The target is a glyoxalase from Pseudomonadota.

Target sequence: MFTHAFVGSNDIEKSRQFYDATMGVLGYQNVVPPEAGQLVYAGPTGTFIVGPPLNGEPATHANGGTLGFAAPDDATVAAWHAAGLAAGGRCDGEPGPRERAPNQSVGAYLRDPDGNKICAFHMRH

Starting nanobody sequence, numbered sequentially along the chain: EVQLVESGGGVVQPGRSLRLSCAASGFTLSDYGNHWVRQAPGKGLEWIGNIAPDGTIYYNPSLKSLVTISRDDSTNTLYLQMNSLRAEDTAIYYCAKLGPKDEDDPTEGGRLYWGKGTLVTVSS

Folding the sequences together gives this model.
Amino acid sequence: MFTHAFVGSNDIEKSRQFYDATMGVLGYQNVVPPEAGQLVYAGPTGTFIVGPPLNGEPATHANGGTLGFAAPDDATVAAWHAAGLAAGGRCDGEPGPRERAPNQSVGAYLRDPDGNKICAFHMRH
Amino acid sequence: EVQLVESGGGVVQPGRSLRLSCAASGFTLSDYGNHWVRQAPGKGLEWIGNIAPDGTIYYNPSLKSLVTISRDDSTNTLYLQMNSLRAEDTAIYYCAKLGPKDEDDPTEGGRLYWGKGTLVTVSS
Repeated sequence: MFTHAFVGSNDIEKSRQFYDATMGVLGYQNVVPPEAGQLVYAGPTGTFIVGPPLNGEPATHANGGTLGFAAPDDATVAAWHAAGLAAGGRCDGEPGPRERAPNQSVGAYLRDPDGNKICAFHMRH
Repeated sequence: EVQLVESGGGVVQPGRSLRLSCAASGFTLSDYGNHWVRQAPGKGLEWIGNIAPDGTIYYNPSLKSLVTISRDDSTNTLYLQMNSLRAEDTAIYYCAKLGPKDEDDPTEGGRLYWGKGTLVTVSS
């Protein structure tokens, strides 16, 4: 569905600490060197990119925007959430079955250091 | 004043069990998510598991068979039971509260607030 997703960062080192931890739990590593000024997590179904906005203005999070990542099981959703909390993120929804998700899939929500809303879900079909 | 005080650490022999306690004051444990986290010498933080307000528990998959988290609401205490301890379980063990540091200050929701930790040394 997506080729890539991009979220803004105002401090790339804080973003690196957060996303190396959270994306690492999901099995992804940053594939670009530090001098690139961005983070790039490439997977088989798409690419996730973090960096300063191209227009040079401070990054803001999009109100109402959420990016979701797939997790292989419920315990990984919880591990992902805990990794983000330990690495400078903030809880925006504790791990658990989500009433509005298909088949009560287990998910969790975080805000990254710049306030971008992200989630991880173990989707049940 | 919100406080989390871990206890029960010390030197134990490999293969033994140990139960750590986290005494909470200034808030009710069952109103918040609570976590156990450890840090081995020279290593990063390793999440052990959490207990949600409703009692749902998630464990780190690599530790699930070795640990049990429980909460005693009557004493406002969080517990970590560890079995079959190994040398690699040597670490400082922390409990942490998810949510505002102070129930009267709602401006810092969604972060972990840590205790001081208790040292567990597994050595023969």

All structures and binding effects described here were predicted by computation, and none was measured in a laboratory.

In round 1, the predicted affinity of the variant carrying G110D and L112M came out behind that of the starting design. Both positions lay in the binder's CDR3 loop, where Gly110 had formed a backbone-to-backbone hydrogen bond with Cys91 in a target strand, and Leu112 had rested against Leu85 in a target helix. The variant could not be placed reliably on the target, and neither mutation could be blamed individually. The starting sequence remained the working design.

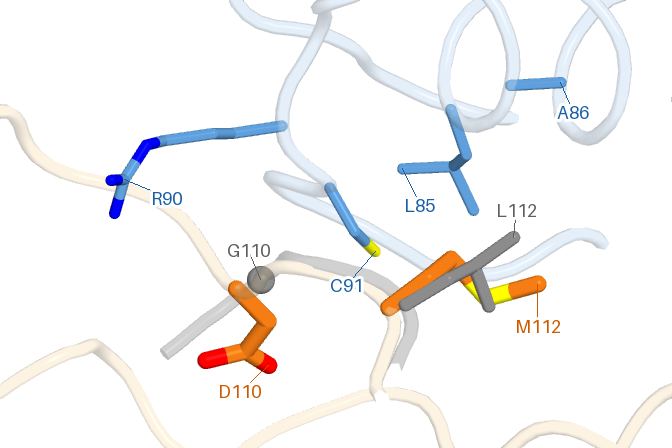
G110D and L112M beside target Leu85, Ala86, Arg90 and Cys91, with old side chains in gray, new ones in orange and target residues in blue. In every panel, a dashed line is a polar contact in that particular model; only those that persist from model to model count as bonds in the text.

Round 2 assessed L112I, and the computed verdict was strongly detrimental. Leu112 had made a hydrophobic contact with target Leu85, whereas the isoleucine variant had no dependable binding geometry. Isoleucine is the same size as leucine but branches closer to the backbone, which suggested that shape mattered here as well as hydrophobicity. Leu112 was kept.

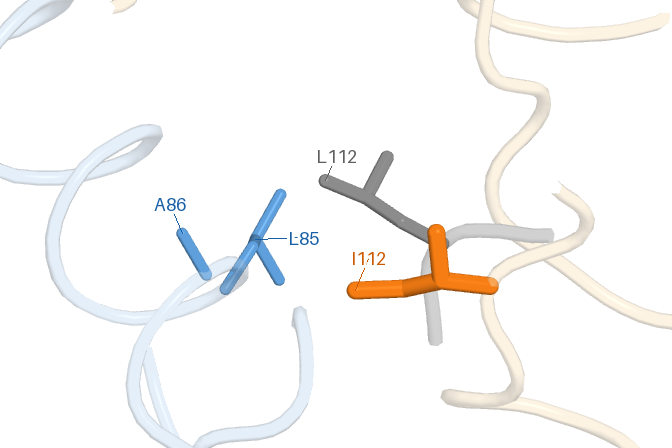
L112I, overlaid on the earlier design's pose, near target Leu85 and Ala86.

With G110S in round 3, predicted binding went up. Ser110 preserved the backbone hydrogen bond to target Cys91. Elsewhere in CDR3, Asp105 gained a salt bridge with target Arg90, and Thr107 came to lie against target Gly115. Serine is less flexible than glycine and adds little bulk, so it may have steadied the loop in a useful conformation. This variant became the working design.

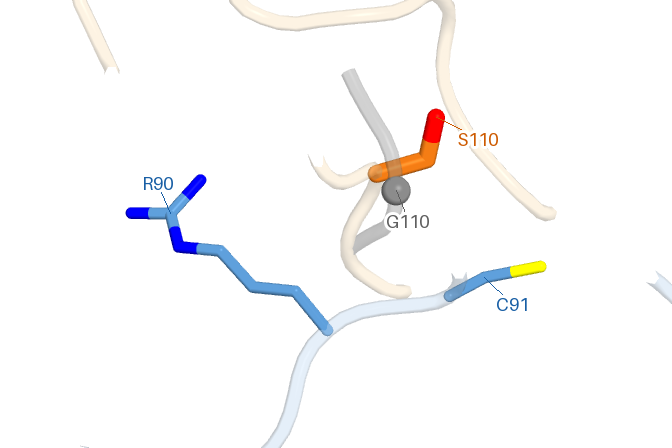
G110S beside target Arg90 and Cys91.

Round 4 tried S110Y with R111D, and modelled binding to the target dropped sharply. Ser110 had held the backbone bond to target Cys91, while the binder's Arg111 had sat close to another positive charge, target Arg90. Aspartate could in principle have turned that repulsion into attraction, but no credible complex emerged to show such a pairing. The effects of the charge reversal and the bulky tyrosine could not be separated, and both were discarded.

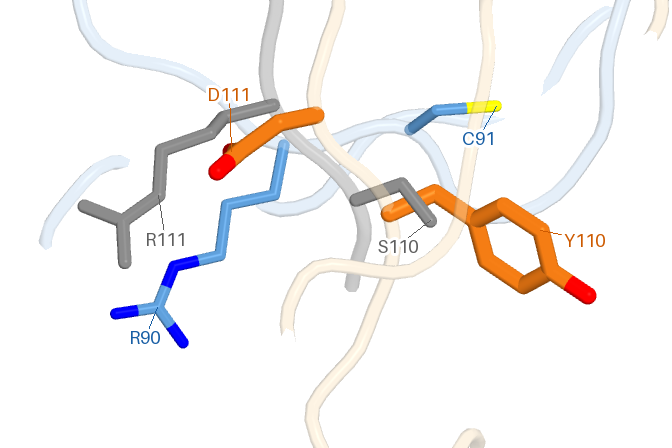
S110Y and R111D near target Arg90 and Cys91.

Round 5 introduced L112Y, and the prediction left the working design as by far the better binder. The leucine contact with target Leu85 gave way to an unresolved binding mode. Tyrosine's large ring and polar hydroxyl plausibly fitted poorly against this nonpolar patch of helix. Together with the isoleucine result, this pointed to a fairly specific fit for Leu112, which stayed.

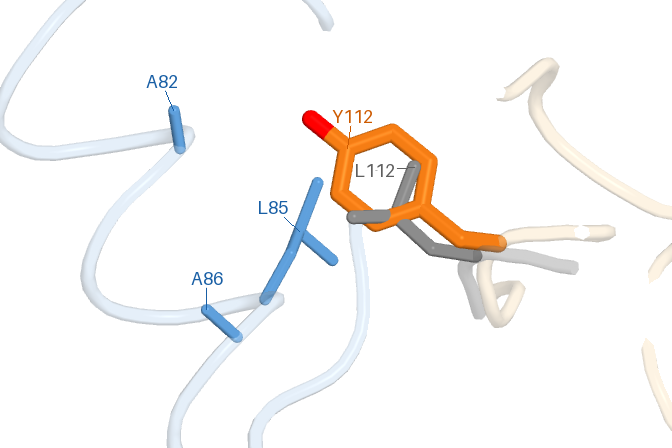
L112Y near target Ala82, Leu85 and Ala86.

In round 6, the predicted affinity of the variant carrying Y59S and E108K came out ahead of the working design's. Position 59, in CDR2, only grazed target Ala75 as either tyrosine or serine. In CDR3, Glu108 had lacked a consistent partner, and Lys108 made just a glancing contact with target Arg90. The binder also lost the Asp105 salt bridge to Arg90 and the Thr107 contact with target Gly115. These contacts did not explain the gain, and neither mutation could be credited alone. Both were carried forward.

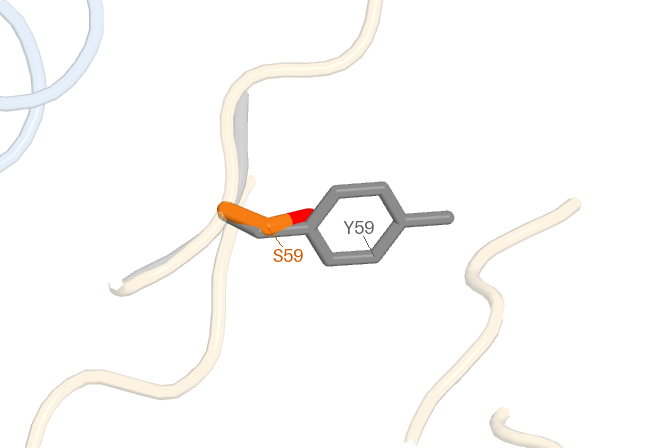
Y59S, with no target residue close enough to be drawn.

Round 7 assessed the reversion S110G, and the computed effect was inconsequential. Glycine and serine made the same hydrogen bond to target Cys91, an interaction that used only backbone atoms. Serine's advantage in round 3 may therefore have depended on its surroundings, since the two contacts that arrived with it had disappeared in round 6. The working design retained Ser110.

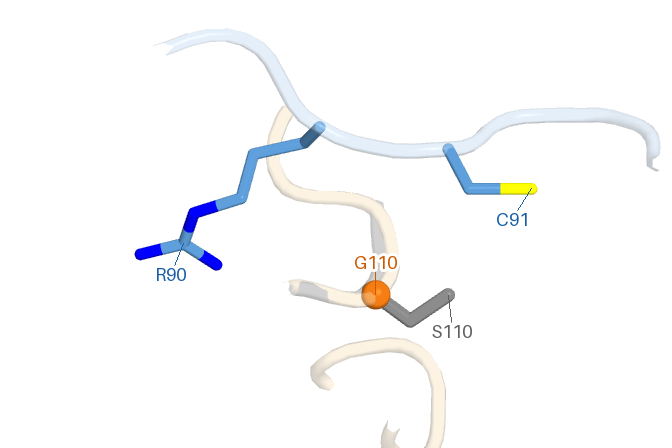
S110G beside target Arg90 and Cys91.

With S110Y alone in round 8, predicted binding went down steeply. Where Ser110 had bonded to the backbone of target Cys91, the tyrosine variant yielded no trustworthy arrangement of the two proteins. Backbones that approach closely enough to hydrogen bond may leave little room for an aromatic ring. Tyrosine could thus have accounted for the loss in round 4, leaving the effect of R111D unknown. The mutation was dropped.

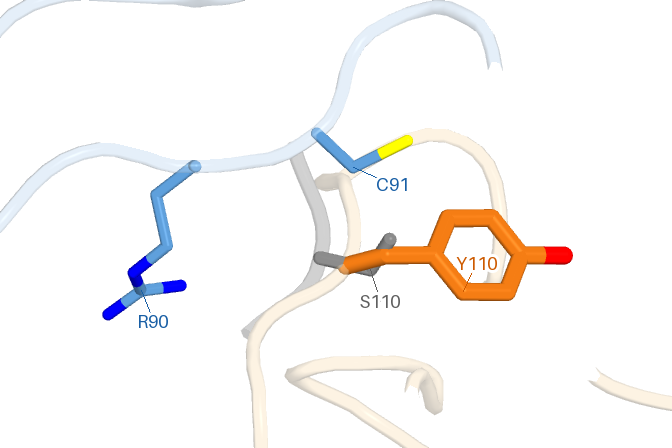
S110Y, overlaid on the earlier design's pose, near target Arg90 and Cys91.

Round 9 tried L98W in CDR3, and modelled binding fell by a wide margin. Leu98 had nestled against target Leu85, Cys91 and Glu94, spanning a helix, a strand and a loop. With tryptophan, the binder's position on the target became uncertain. A larger hydrophobic residue helps only when there is space to fill, and the rigid indole probably exceeded the space at this junction. Leu98 was retained.

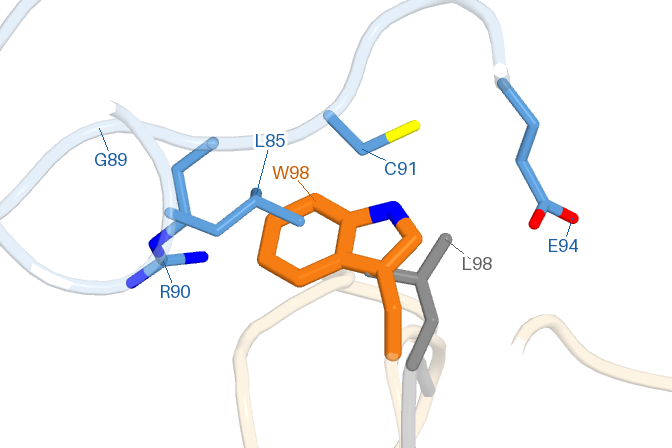
L98W, overlaid on the earlier design's pose, among target Leu85, Gly89, Arg90, Cys91 and Glu94.

Round 10 combined G33R with G109F, and the working design was expected to remain much the better binder. Both glycines had made hydrogen bonds through their backbones, Gly33 in CDR1 to target Glu94 and Gly109 in CDR3 to target Arg90. No contacts could be assigned with confidence in the variant. Large side chains may have obstructed these close approaches or altered the loop shapes, although either mutation could have been responsible. Neither was kept.

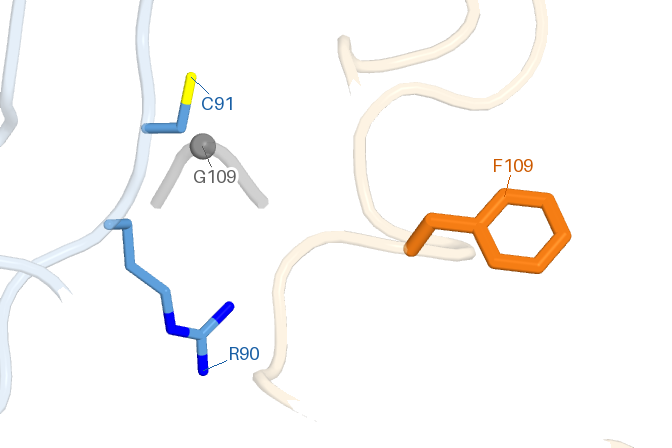
G109F, overlaid on the earlier design's pose, near target Arg90 and Cys91.

In round 11, the predicted affinity of the T107N variant came out about even with that of the working design. The binder's Thr107 had leaned on His61 in a target loop. Asparagine kept that contact and also reached the target's Arg111, adding packing and hydrogen bonds, including a backbone bond. Polar groups give up bonds to water when they pair with each other, which may be why the richer contacts brought no net benefit. Thr107 stayed.

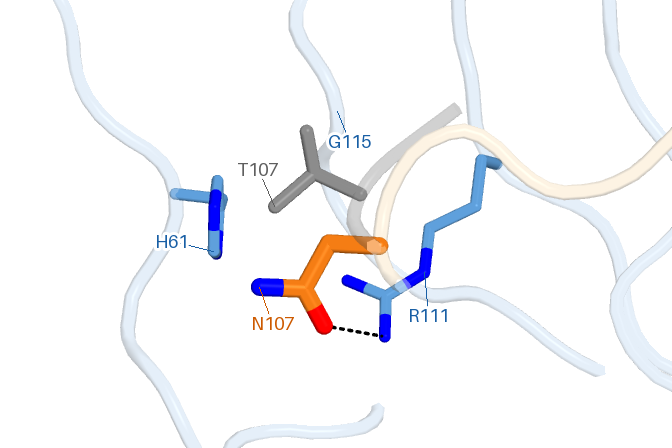
T107N near target His61, Arg111 and Gly115.

Round 12 assessed T107D, and the computed verdict was neutral. Aspartate lost the contact with target His61 and only brushed the target's Arg111, forming no salt bridge despite their opposite charges. Three residues with different contacts had now performed alike at position 107, suggesting that this side chain contributed little to the interface. The working design was unchanged.

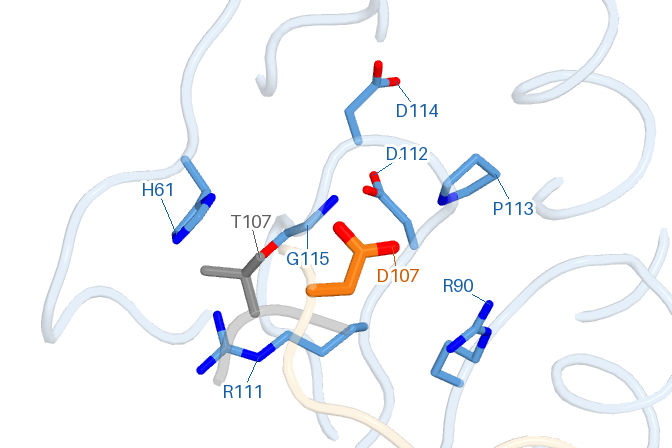
T107D near target His61, Arg90 and the stretch from Arg111 to Gly115.

With S110L in round 13, predicted binding went down greatly. Serine had allowed the backbone pairing with target Cys91, but the leucine variant found no well-defined position on the target. Because leucine is not aromatic, the difficulty it shared with tyrosine was most simply read as excess bulk. Ser110 remained in place.

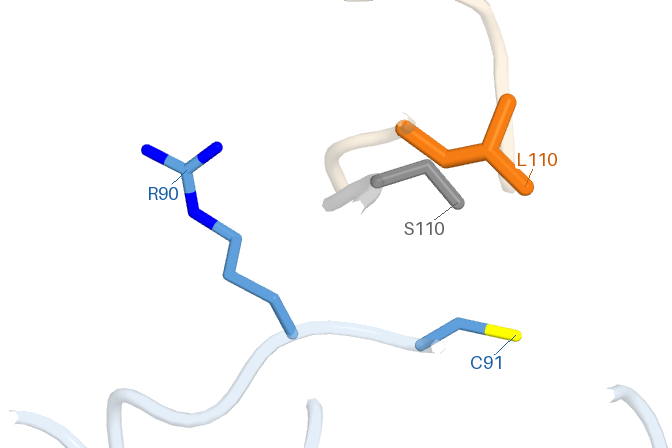
S110L, overlaid on the earlier design's pose, near target Arg90 and Cys91.

Round 14 tried H35R in CDR1, and modelled binding dropped heavily. His35 had made only marginal contact with target Ala82 and Leu85, yet the arginine variant gave no convincing complex. A long, charged side chain was probably hard to accommodate beside this nonpolar helix face. Light contact evidently did not make a position free to vary, and His35 was kept.

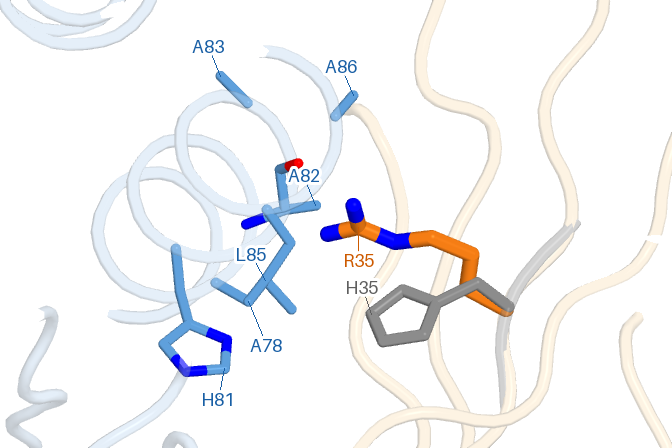
H35R, overlaid on the earlier design's pose, near target Ala78, His81, Ala82, Ala83, Leu85 and Ala86.

Round 15 paired K108Q with S110M, and the working design was predicted to be the far stronger binder. Lys108 had scarcely reached target Arg90, while Ser110 had bonded to target Cys91. The variant's placement was too uncertain to reveal new contacts. Methionine fitted the pattern of large residues faring badly at position 110, but a contribution from K108Q could not be excluded. Both mutations were set aside.

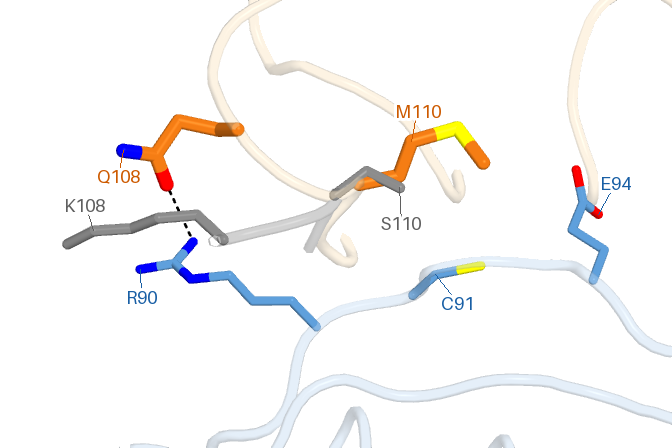
S110M and K108Q near target Arg90, Cys91 and Glu94.

In round 16, the predicted affinity of the G33S variant came out ahead of the working design's. Gly33 had bonded to target Glu94 through its backbone, whereas Ser33 engaged the same residue through its side chain. A short hydroxyl-bearing side chain is a good hydrogen-bond donor for a carboxylate, and this may have outweighed the accompanying loss of contact between binder Tyr58 and target Val106. The mutation joined the working design.

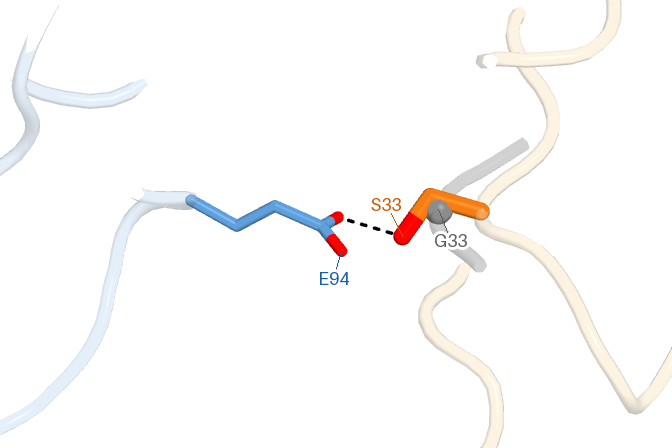
G33S beside target Glu94.

The highest-ranked design of the series thus carried G33S, Y59S, E108K and G110S. It was predicted to bind far better than the starting design, although its interface was modelled with only moderate confidence.

Final sequence: EVQLVESGGGVVQPGRSLRLSCAASGFTLSDYSNHWVRQAPGKGLEWIGNIAPDGTIYSNPSLKSLVTISRDDSTNTLYLQMNSLRAEDTAIYYCAKLGPKDEDDPTKGSRLYWGKGTLVTVSS

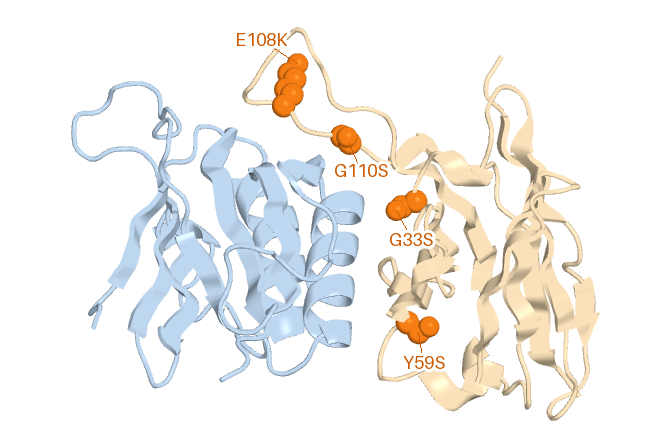
The whole final complex, with the target in pale blue, the binder in pale orange and the side chains that differ from the start as orange spheres.

Taken together, the predictions favored a binder that covered the target's helical face with well-fitted, largely nonpolar side chains. Leu98 and Leu112 both met target Leu85, and leucine was the best residue tried at each position. Binder Trp47 lay against target Ala78, Ala79 and Ala82, Tyr58 against target Asp74, Ala78 and Pro95, Pro61 against target Ala75, and Trp114 against target Ala86, although none of these four binder residues was varied.

Along the neighboring strand and loop, the predictions favored small residues that allowed close hydrogen bonding: serine or glycine at 110 for the backbone of target Cys91, serine at 33 for target Glu94, and possibly glycine at 109 for target Arg90. Binder Lys101 added a salt bridge to target Asp92, while position 107 accepted threonine, asparagine or aspartate. Simple charge matching was an uncertain guide, since the binder's Lys108 and Arg111 both remained near target Arg90. The changes to avoid, by these predictions, were bulky residues at 110, tryptophan at 98, isoleucine or tyrosine at 112, and arginine at 35.